The target was a bacterial cupin domain-containing protein.

Target sequence: MQDSFIKLTDFDKSAIYLTDYSGFSEWERHPAGDELVHVIEGETTLVLLNDGIESKNKLLSGEFLVVPQGVWHRFESPKGLKVLTITPPPTEHSIIKPG

Starting nanobody, numbered sequentially along the chain: QVQLVESGGGLVQAGGSLRLSCAASGFDVSLATMAWYRQAPGKEREWVAAIYVPGGRTKYADSVKGRFTISRDNAKNTVYLQMNSLKPEDTAVYYCYVLSYDDYWGQGTQVTVSA

Computed backbone of the complex, before any changes:
């Protein structure tokens, strides 16, 4: 697996991932369940999309947020982020803001 | 302010090659997913290729796999699309795209592939 996210282990119907990066992600969603997003170091703005409306959620080191099942989201992390996630497969992706 | 300027388009015979450039300003190309789209006359704009963050992974539309290569040159703040083995159906206006805090599109560069 050559993703930027490193799978640490399986966890129930999900997997625990860790990654270290800087930048702006594409849109993602996880139709099978909720995702935990836990900032280990650095910061991110986690952008959730509900019915076309963006909700921007700043997360600092030590903070977390649950992304509800099926909700499109993306990371804005130009200053750098080390993040642990618990993520149920599969993941759907979109480069352009989903409709 | 973010600007994207495409160049390198032109007229080429089938089987030929072109290299498109997308020069970015106001933004670091290493920090966001960047993509190429194209639009032929009378058709919807379609995705062609992307180079992602984190990790720099690339992906391609099935119609261009094995013929096109997207790459990034951080020193020149530029993204490229190397197009080989061109076909008449590749004729389109090619657009560069980035998603940072907002969506940004270039003005496009015309590629015309003659039979």
């Amino acid at each position: 697996m050559q993703d930027s996210f490193i799978k640490l282990t399986d966890f129930d119907k999900s997997a625990i991932y860790l990654t270290d990066y800087s930048g702006f992600s594409e849109w993602e969603r996880h139709p099978a369940g909720d995702e935990l997003v836990h900032v280990i170091e650095g910061e991110t703005t986690l952008v959730l999309l509900n019915d076309g409306i963006e909700s921007k959620n700043k997360l600092l080191s030590g903070e977390f947020l649950v992304v509800p099942q099926g909700v499109w989201h993306r990371f804005e992390s130009p200053k750098g982020l080390k993040v642990l996630t618990i993520t149920p497969p599969p993941t759907e992706h979109s480069i352009i803001k989903p409709g | 302010q973010v600007q994207l300027v495409e160049s390198g388009g032109g007229l080429v015979q089938a089987g030929g090659s072109l290299r498109l450039s997308c020069a970015a300003s106001g933004f670091d190309v290493s920090l966001a997913t960047m993509a190429w789209y194209r639009q032929a006359p009378g058709k919807e704009r379609e995705w062609v290729a992307a180079i992602y963050v984190p990790g720099g992974r690339t992906k391609y539309a099935d119609s261009v796999k094995g013929r096109f290569t997207i790459s990034r040159d951080n020193a020149k703040n530029t993204v490229y699309l190397q197009m080989n083995s061109l076909k008449p159906e590749d004729t389109a206006v090619y657009y560069c795209y980035v998603l940072s805090y907002d969506d940004y599109w270039g003005q496009g560069t015309q590629v015309t592939v003659s039979a």

All structures, and all gains, losses and neutral effects described here, were computed rather than measured.

## Step 1: Tyr101 to Val

The binder's Tyr101, in CDR3, lay against target Phe24 and Glu76 and was mutated to Val. By the model's reckoning, the variant was a much weaker binder than the starting design. It could not be placed reliably on the target, but a short branched side chain plausibly failed to replace the ring's broad contact with Phe24.

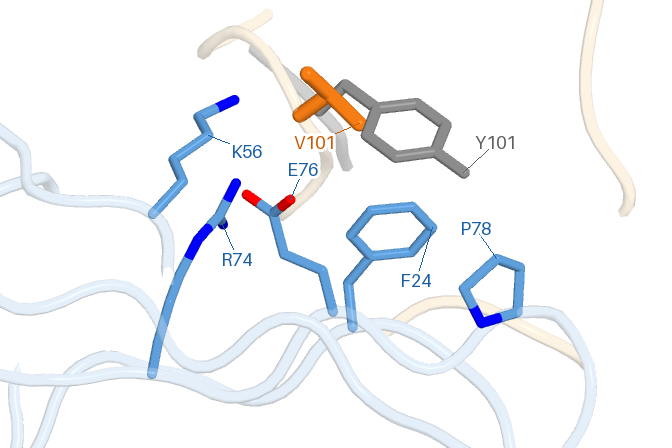
Tyr101 to Val near target Phe24 and Glu76, with the old side chain gray, the new one orange and target residues blue. Each close-up shows one of several predicted models, with close polar atoms joined by dashes; only those that persist from model to model count as bonds in the text.

## Step 2: Tyr52 to Ser, Tyr101 to Val

Tyr101 to Val was paired with Tyr52 to Ser, which removed a CDR2 ring touching target Glu26 and Ile95. The variant was predicted to lose affinity relative to the starting design. The loss was smaller than with Val101 alone, a difference left unexplained because no dependable structure emerged.

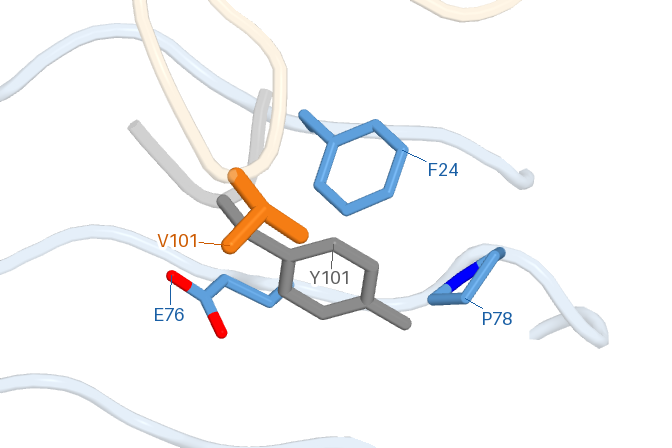
Tyr101 to Val beside target Phe24, Glu76 and Pro78.

## Step 3: Gly55 to Arg, Ser100 to Ile

Gly55 in CDR2, which grazed target Ser4, became Arg. Ser100 in CDR3, which touched target Phe24 and hydrogen-bonded through its backbone to Arg74, became Ile. Following these mutations, the modelled complex was more stable, and both were carried forward.

Ile100 kept the same contacts while offering Phe24 a more hydrophobic neighbour. The backbones of binder Val53, Arg55, Gly56 and Arg57 gained hydrogen bonds to target Asp3, although Tyr52 lost contact with target Ile95. Either CDR2 anchoring or better burial of Phe24 could explain the gain, since neither mutation was tested alone.

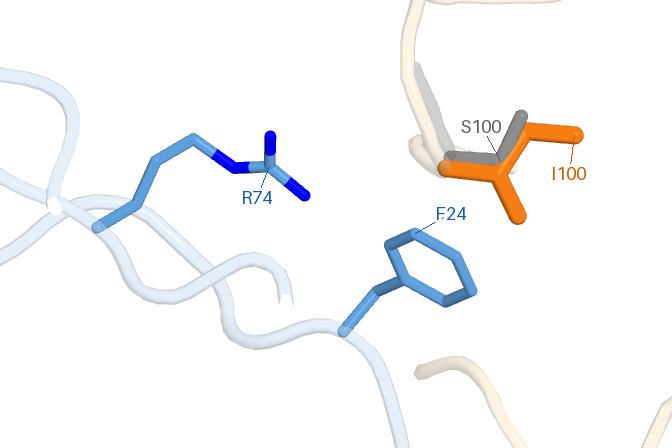
Ser100 to Ile beside target Phe24 and Arg74.

## Step 4: Pro54 to Ile, Ile100 to Gly

Pro54, resting on target Ser4 and Tyr21, became Ile, while Ile100, beside target Phe24 and Arg74, became Gly. Per the model, the pair probably impaired recognition severely compared with the best design so far. No reliable binding geometry was found. Both mutations could have loosened their loops, and Gly also removed hydrophobic surface, but their effects could not be separated.

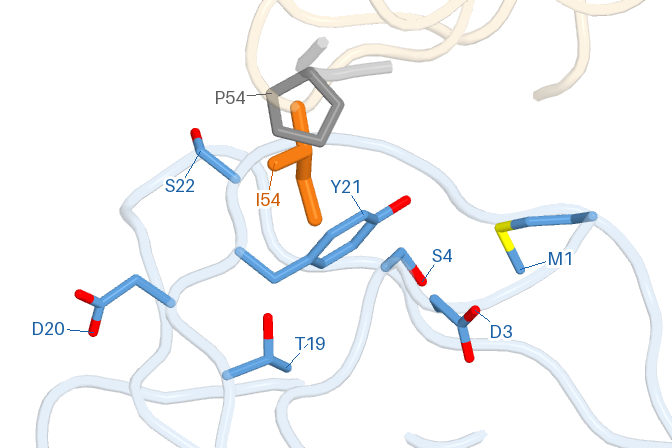
Pro54 to Ile near target Asp3, Ser4 and Tyr21.

## Step 5: Tyr97 to Val

Tyr97 in CDR3, which covered target Ile95 and Ile96 and hydrogen-bonded to the Ile95 backbone, was mutated to Val. From what the model said, this likely diminished binding greatly. Val97 scarcely reached either isoleucine, and contacts shifted elsewhere, with binder Val53 losing its bond to target Asp3. This hydrophobic patch appeared to need a longer side chain.

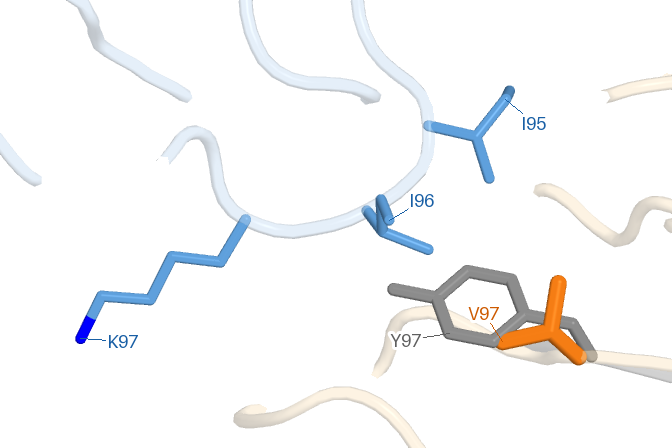
Tyr97 to Val beside target Ile95, Ile96 and Lys97.

## Step 6: Tyr97 to Phe

The same Tyr97 became Phe, which has the ring but not the hydroxyl that bonded to target Ile95. Predicted affinity stood below that of the best design so far. Phe97 still covered both isoleucines, but that hydrogen bond disappeared, as did the one from Val53 to target Asp3. The milder loss than with Val suggested that ring and hydroxyl both contributed.

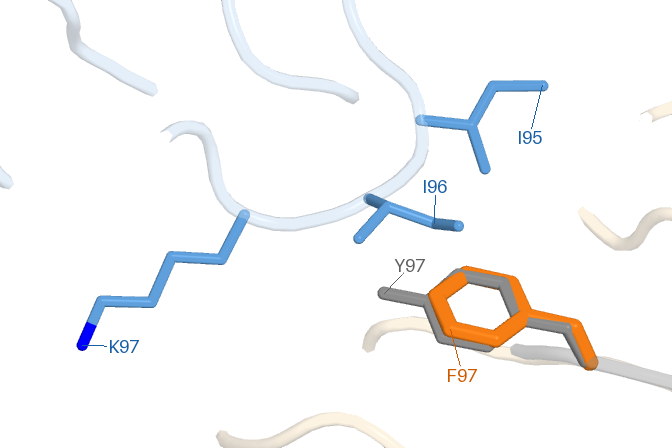
Tyr97 to Phe beside target Ile95, Ile96 and Lys97.

## Step 7: Ala35 to Met

Ala35 in CDR1, in contact with target Ile95, was mutated to Met. The model rated the variant a far weaker binder than the best design so far. Its placement was uncertain, but the space against Ile95 may have been too tight for a long side chain.

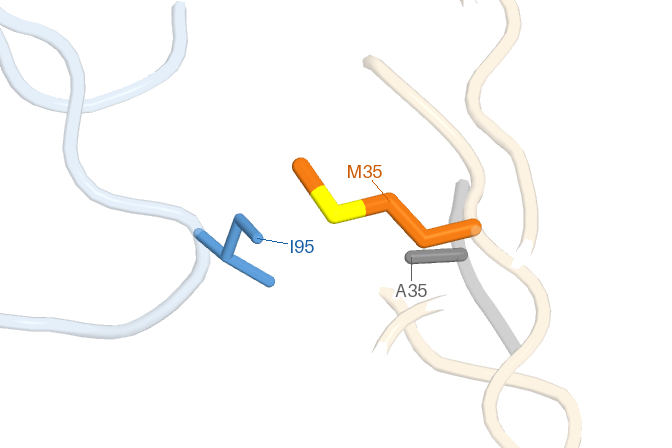
Ala35 to Met beside target Ile95.

## Step 8: Leu31 to Tyr, Arg57 to Asn

Leu31 in CDR1, which touched target Ser22 and Gly23 and shared a backbone hydrogen bond with Phe24, became Tyr. Arg57, whose backbone bonded to target Asp3, became Asn. The variant lost affinity in the prediction.

Tyr31 retained the Gly23 and Phe24 contacts but left Ser22. Asn57 still touched Asp3, but binder positions 53, 56 and 57 no longer hydrogen-bonded to it. A looser CDR2 grip may have contributed, though either mutation could have been responsible.

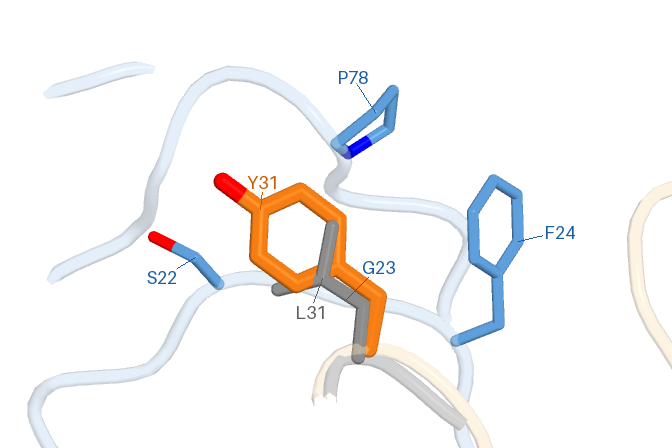
Leu31 to Tyr near target Ser22, Gly23 and Phe24.

## Step 9: Leu31 to Tyr

Leu31, against the target loop from Ser22 to Phe24, was next mutated to Tyr alone. Following this mutation, the computed complex was much less stable than that of the best design so far. No trustworthy arrangement emerged. The larger ring probably fitted this loop poorly, although the contacts did not explain why the loss was milder alongside Asn57.

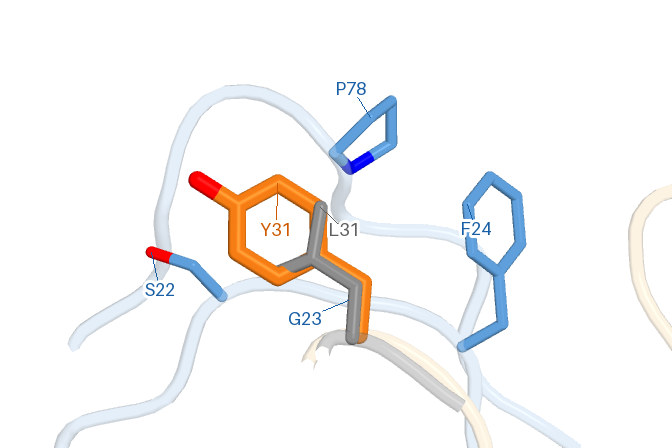
Leu31 to Tyr with target Ser22, Gly23, Phe24 and Pro78.

## Step 10: Tyr97 to Ser, Ile100 to Val

Tyr97, over target Ile95 and Ile96, became Ser, and Ile100, against target Phe24, became Val. According to the model, these mutations probably damaged recognition heavily. The binder's position could not be established. Losing the ring was a likely cause, given step 5, but Val100 may also have played a part.

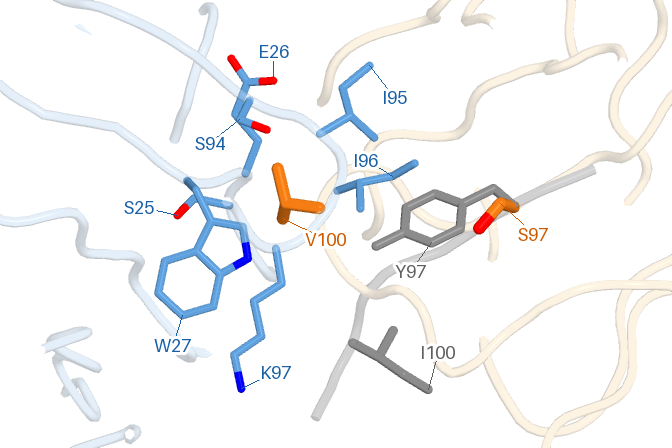
Tyr97 to Ser and Ile100 to Val, laid onto the earlier design's pose, near target Trp27, Ile95 and Ile96.

## Step 11: Val53 to Thr

Val53, joined to target Asp3 by a backbone hydrogen bond, was mutated to the similarly shaped but polar Thr. The model indicated that this likely diminished binding. Thr53 leaned on target Tyr21 instead, and binder positions 53, 55 and 56 lost their bonds to Asp3. A new salt bridge from binder Arg57 to Asp3 apparently did not compensate.

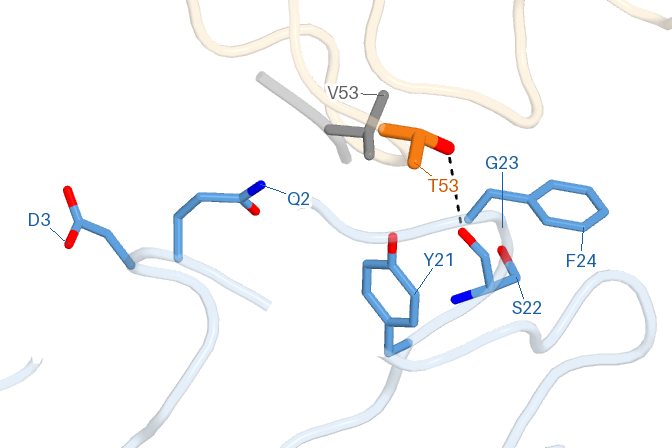
Val53 to Thr near target Asp3, Tyr21 and Phe24.

## Step 12: Leu99 to Gln

Leu99 in CDR3, lying against target Trp27 and Arg74, was mutated to Gln. Computed affinity stood above that of the best design so far, and the mutation was kept. Gln99 still touched Arg74, and added a hydrogen bond to Trp27 and a backbone bond to Arg74. An amide probably suited this partly polar site because it could pair with the indole NH, which Leu cannot.

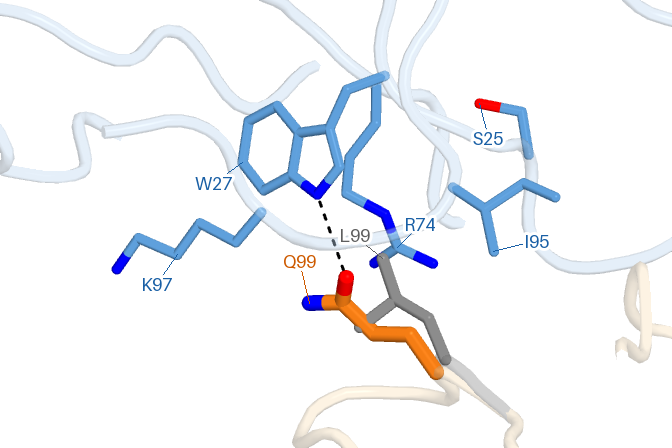
Leu99 to Gln beside target Trp27 and Arg74.

## Step 13: Ile100 to Leu, Tyr101 to Lys

Ile100 became Leu and Tyr101 became Lys; both had touched target Phe24, with Tyr101 also reaching Glu76. By the model's estimate, the variant was a much weaker binder than the best design so far. It had no well-defined bound position. As in step 1, removing the ring may have been costly, even with a positive charge available to Glu76, but Leu100's share was unknown.

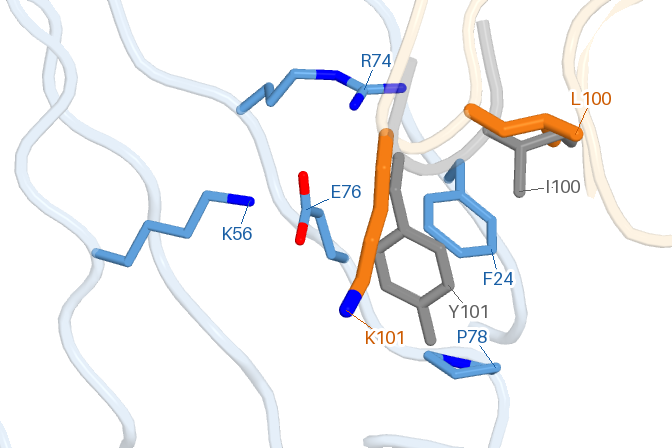
Ile100 to Leu and Tyr101 to Lys near target Phe24, Arg74 and Glu76.

## Step 14: Tyr52 to Trp

Tyr52, now against target Asp3 and Glu26, was mutated to Trp. The variant suffered a large loss of predicted affinity. Trp52 instead touched target Met1 and bonded to the Phe24 backbone, while binder Ala35, Val53 and Pro54 lost contacts with target Ile95, Asp3 and Ser4, respectively. The bulkier ring seemed to disturb the surrounding fit.

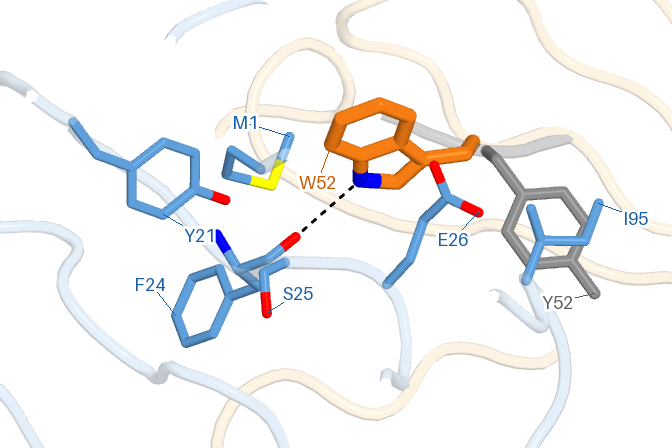
Tyr52 to Trp, with the old binder laid onto the new pose, near target Met1, Phe24 and Glu26.

## Step 15: Thr33 to Ile

Thr33 in CDR1, which touched target Ile95, was mutated to Ile. Following the mutation, the predicted complex was more stable, and Ile33 was carried forward. It kept the Ile95 contact and also reached target Ser25 and Glu26. The slightly larger, nonpolar side chain probably filled space that Thr had left open.

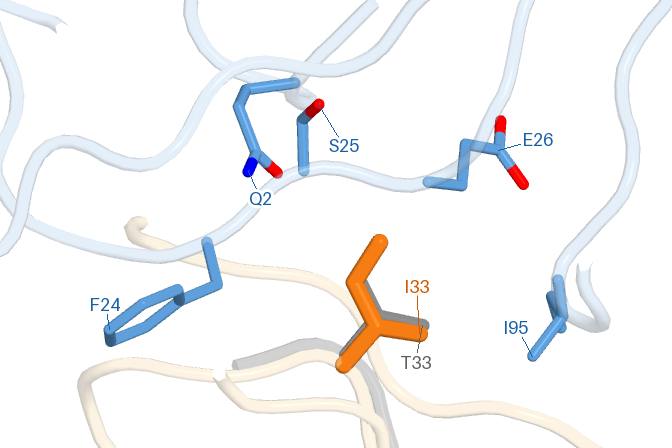
Thr33 to Ile beside target Ser25, Glu26 and Ile95.

## Step 16: Tyr52 to Leu

Tyr52, which touched target Asp3 and by now hydrogen-bonded to Glu26, was mutated to Leu. Per the model, this probably impaired recognition. Leu52 kept only the Asp3 contact, and target Ile95 exchanged binder Ile33 for Trp47 as a neighbour. Leu presumably lacked the reach and the hydroxyl needed to engage Glu26.

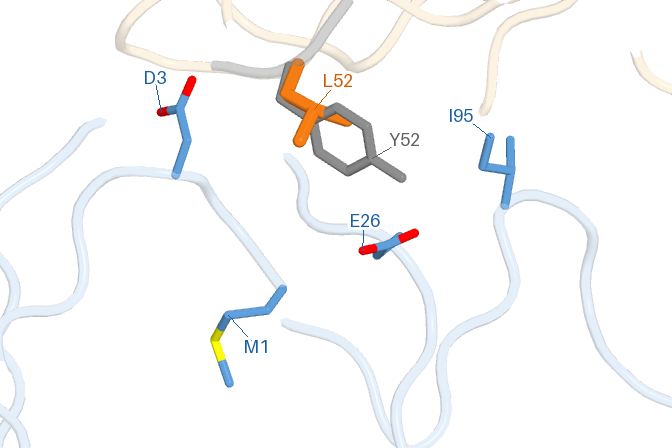
Tyr52 to Leu near target Asp3, Glu26 and Ile95.

## Step 17: Gln99 to Arg

Gln99, hydrogen-bonded to target Trp27 and through its backbone to Arg74, was mutated to Arg. From what the model said, this likely had little effect on binding, and Gln was retained. Arg99 formed a salt bridge with target Glu54, but lost the Trp27 hydrogen bond and brought positive charge close to Arg74. Binder Val53 also lost its bond to target Asp3. These changes may have roughly cancelled.

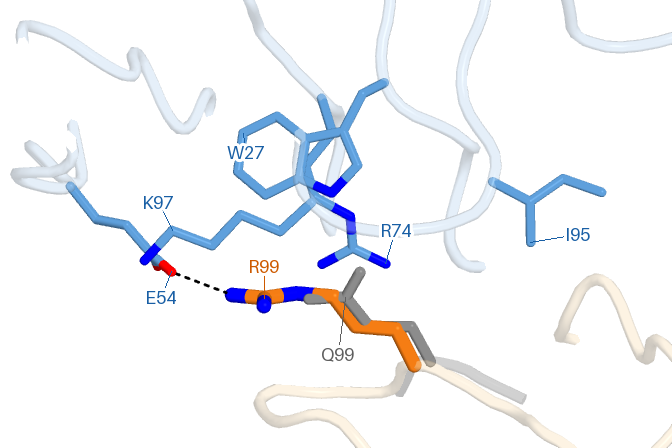
Gln99 to Arg near target Trp27, Glu54 and Arg74.

## The final design and the target's preferences

The best design overall carried Thr33 to Ile, Gly55 to Arg, Leu99 to Gln and Ser100 to Ile. It was predicted to bind far better than the starting design, with a confidently modelled interface.

Final sequence: QVQLVESGGGLVQAGGSLRLSCAASGFDVSLAIMAWYRQAPGKEREWVAAIYVPRGRTKYADSVKGRFTISRDNAKNTVYLQMNSLKPEDTAVYYCYVQIYDDYWGQGTQVTVSA

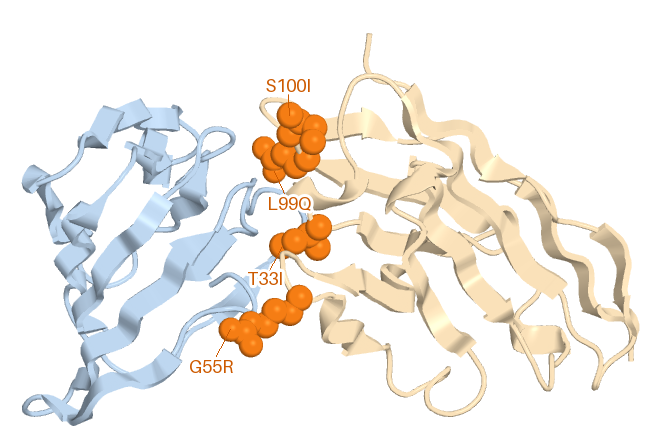
The final complex, with the target pale blue, the binder pale orange and side chains that differ from the start as orange spheres.

The predictions favored hydrophobic cover for target Ile95 and Ile96, supplied by binder Ile33, a small Ala35, and the rings of Tyr37, Tyr97 and Trp105. Tyr was preferred to Phe at 97, although its hydrogen bond was absent from the final model. Around target Phe24, they favored Leu31 and an aromatic Tyr101, accompanied by Ile100.

At the polar sites, they favored Tyr52 against target Glu26, Gln or Arg at 99 beside target Trp27 and Arg74, and a CDR2 backbone from Val53 to Arg57 that hydrogen-bonded to target Asp3. Arg55 and Ile100 were supported only as a pair. The predictions argued against added bulk at binder positions 31, 35 and 52, loss of the rings at 52, 97 and 101, and a polar Thr at 53.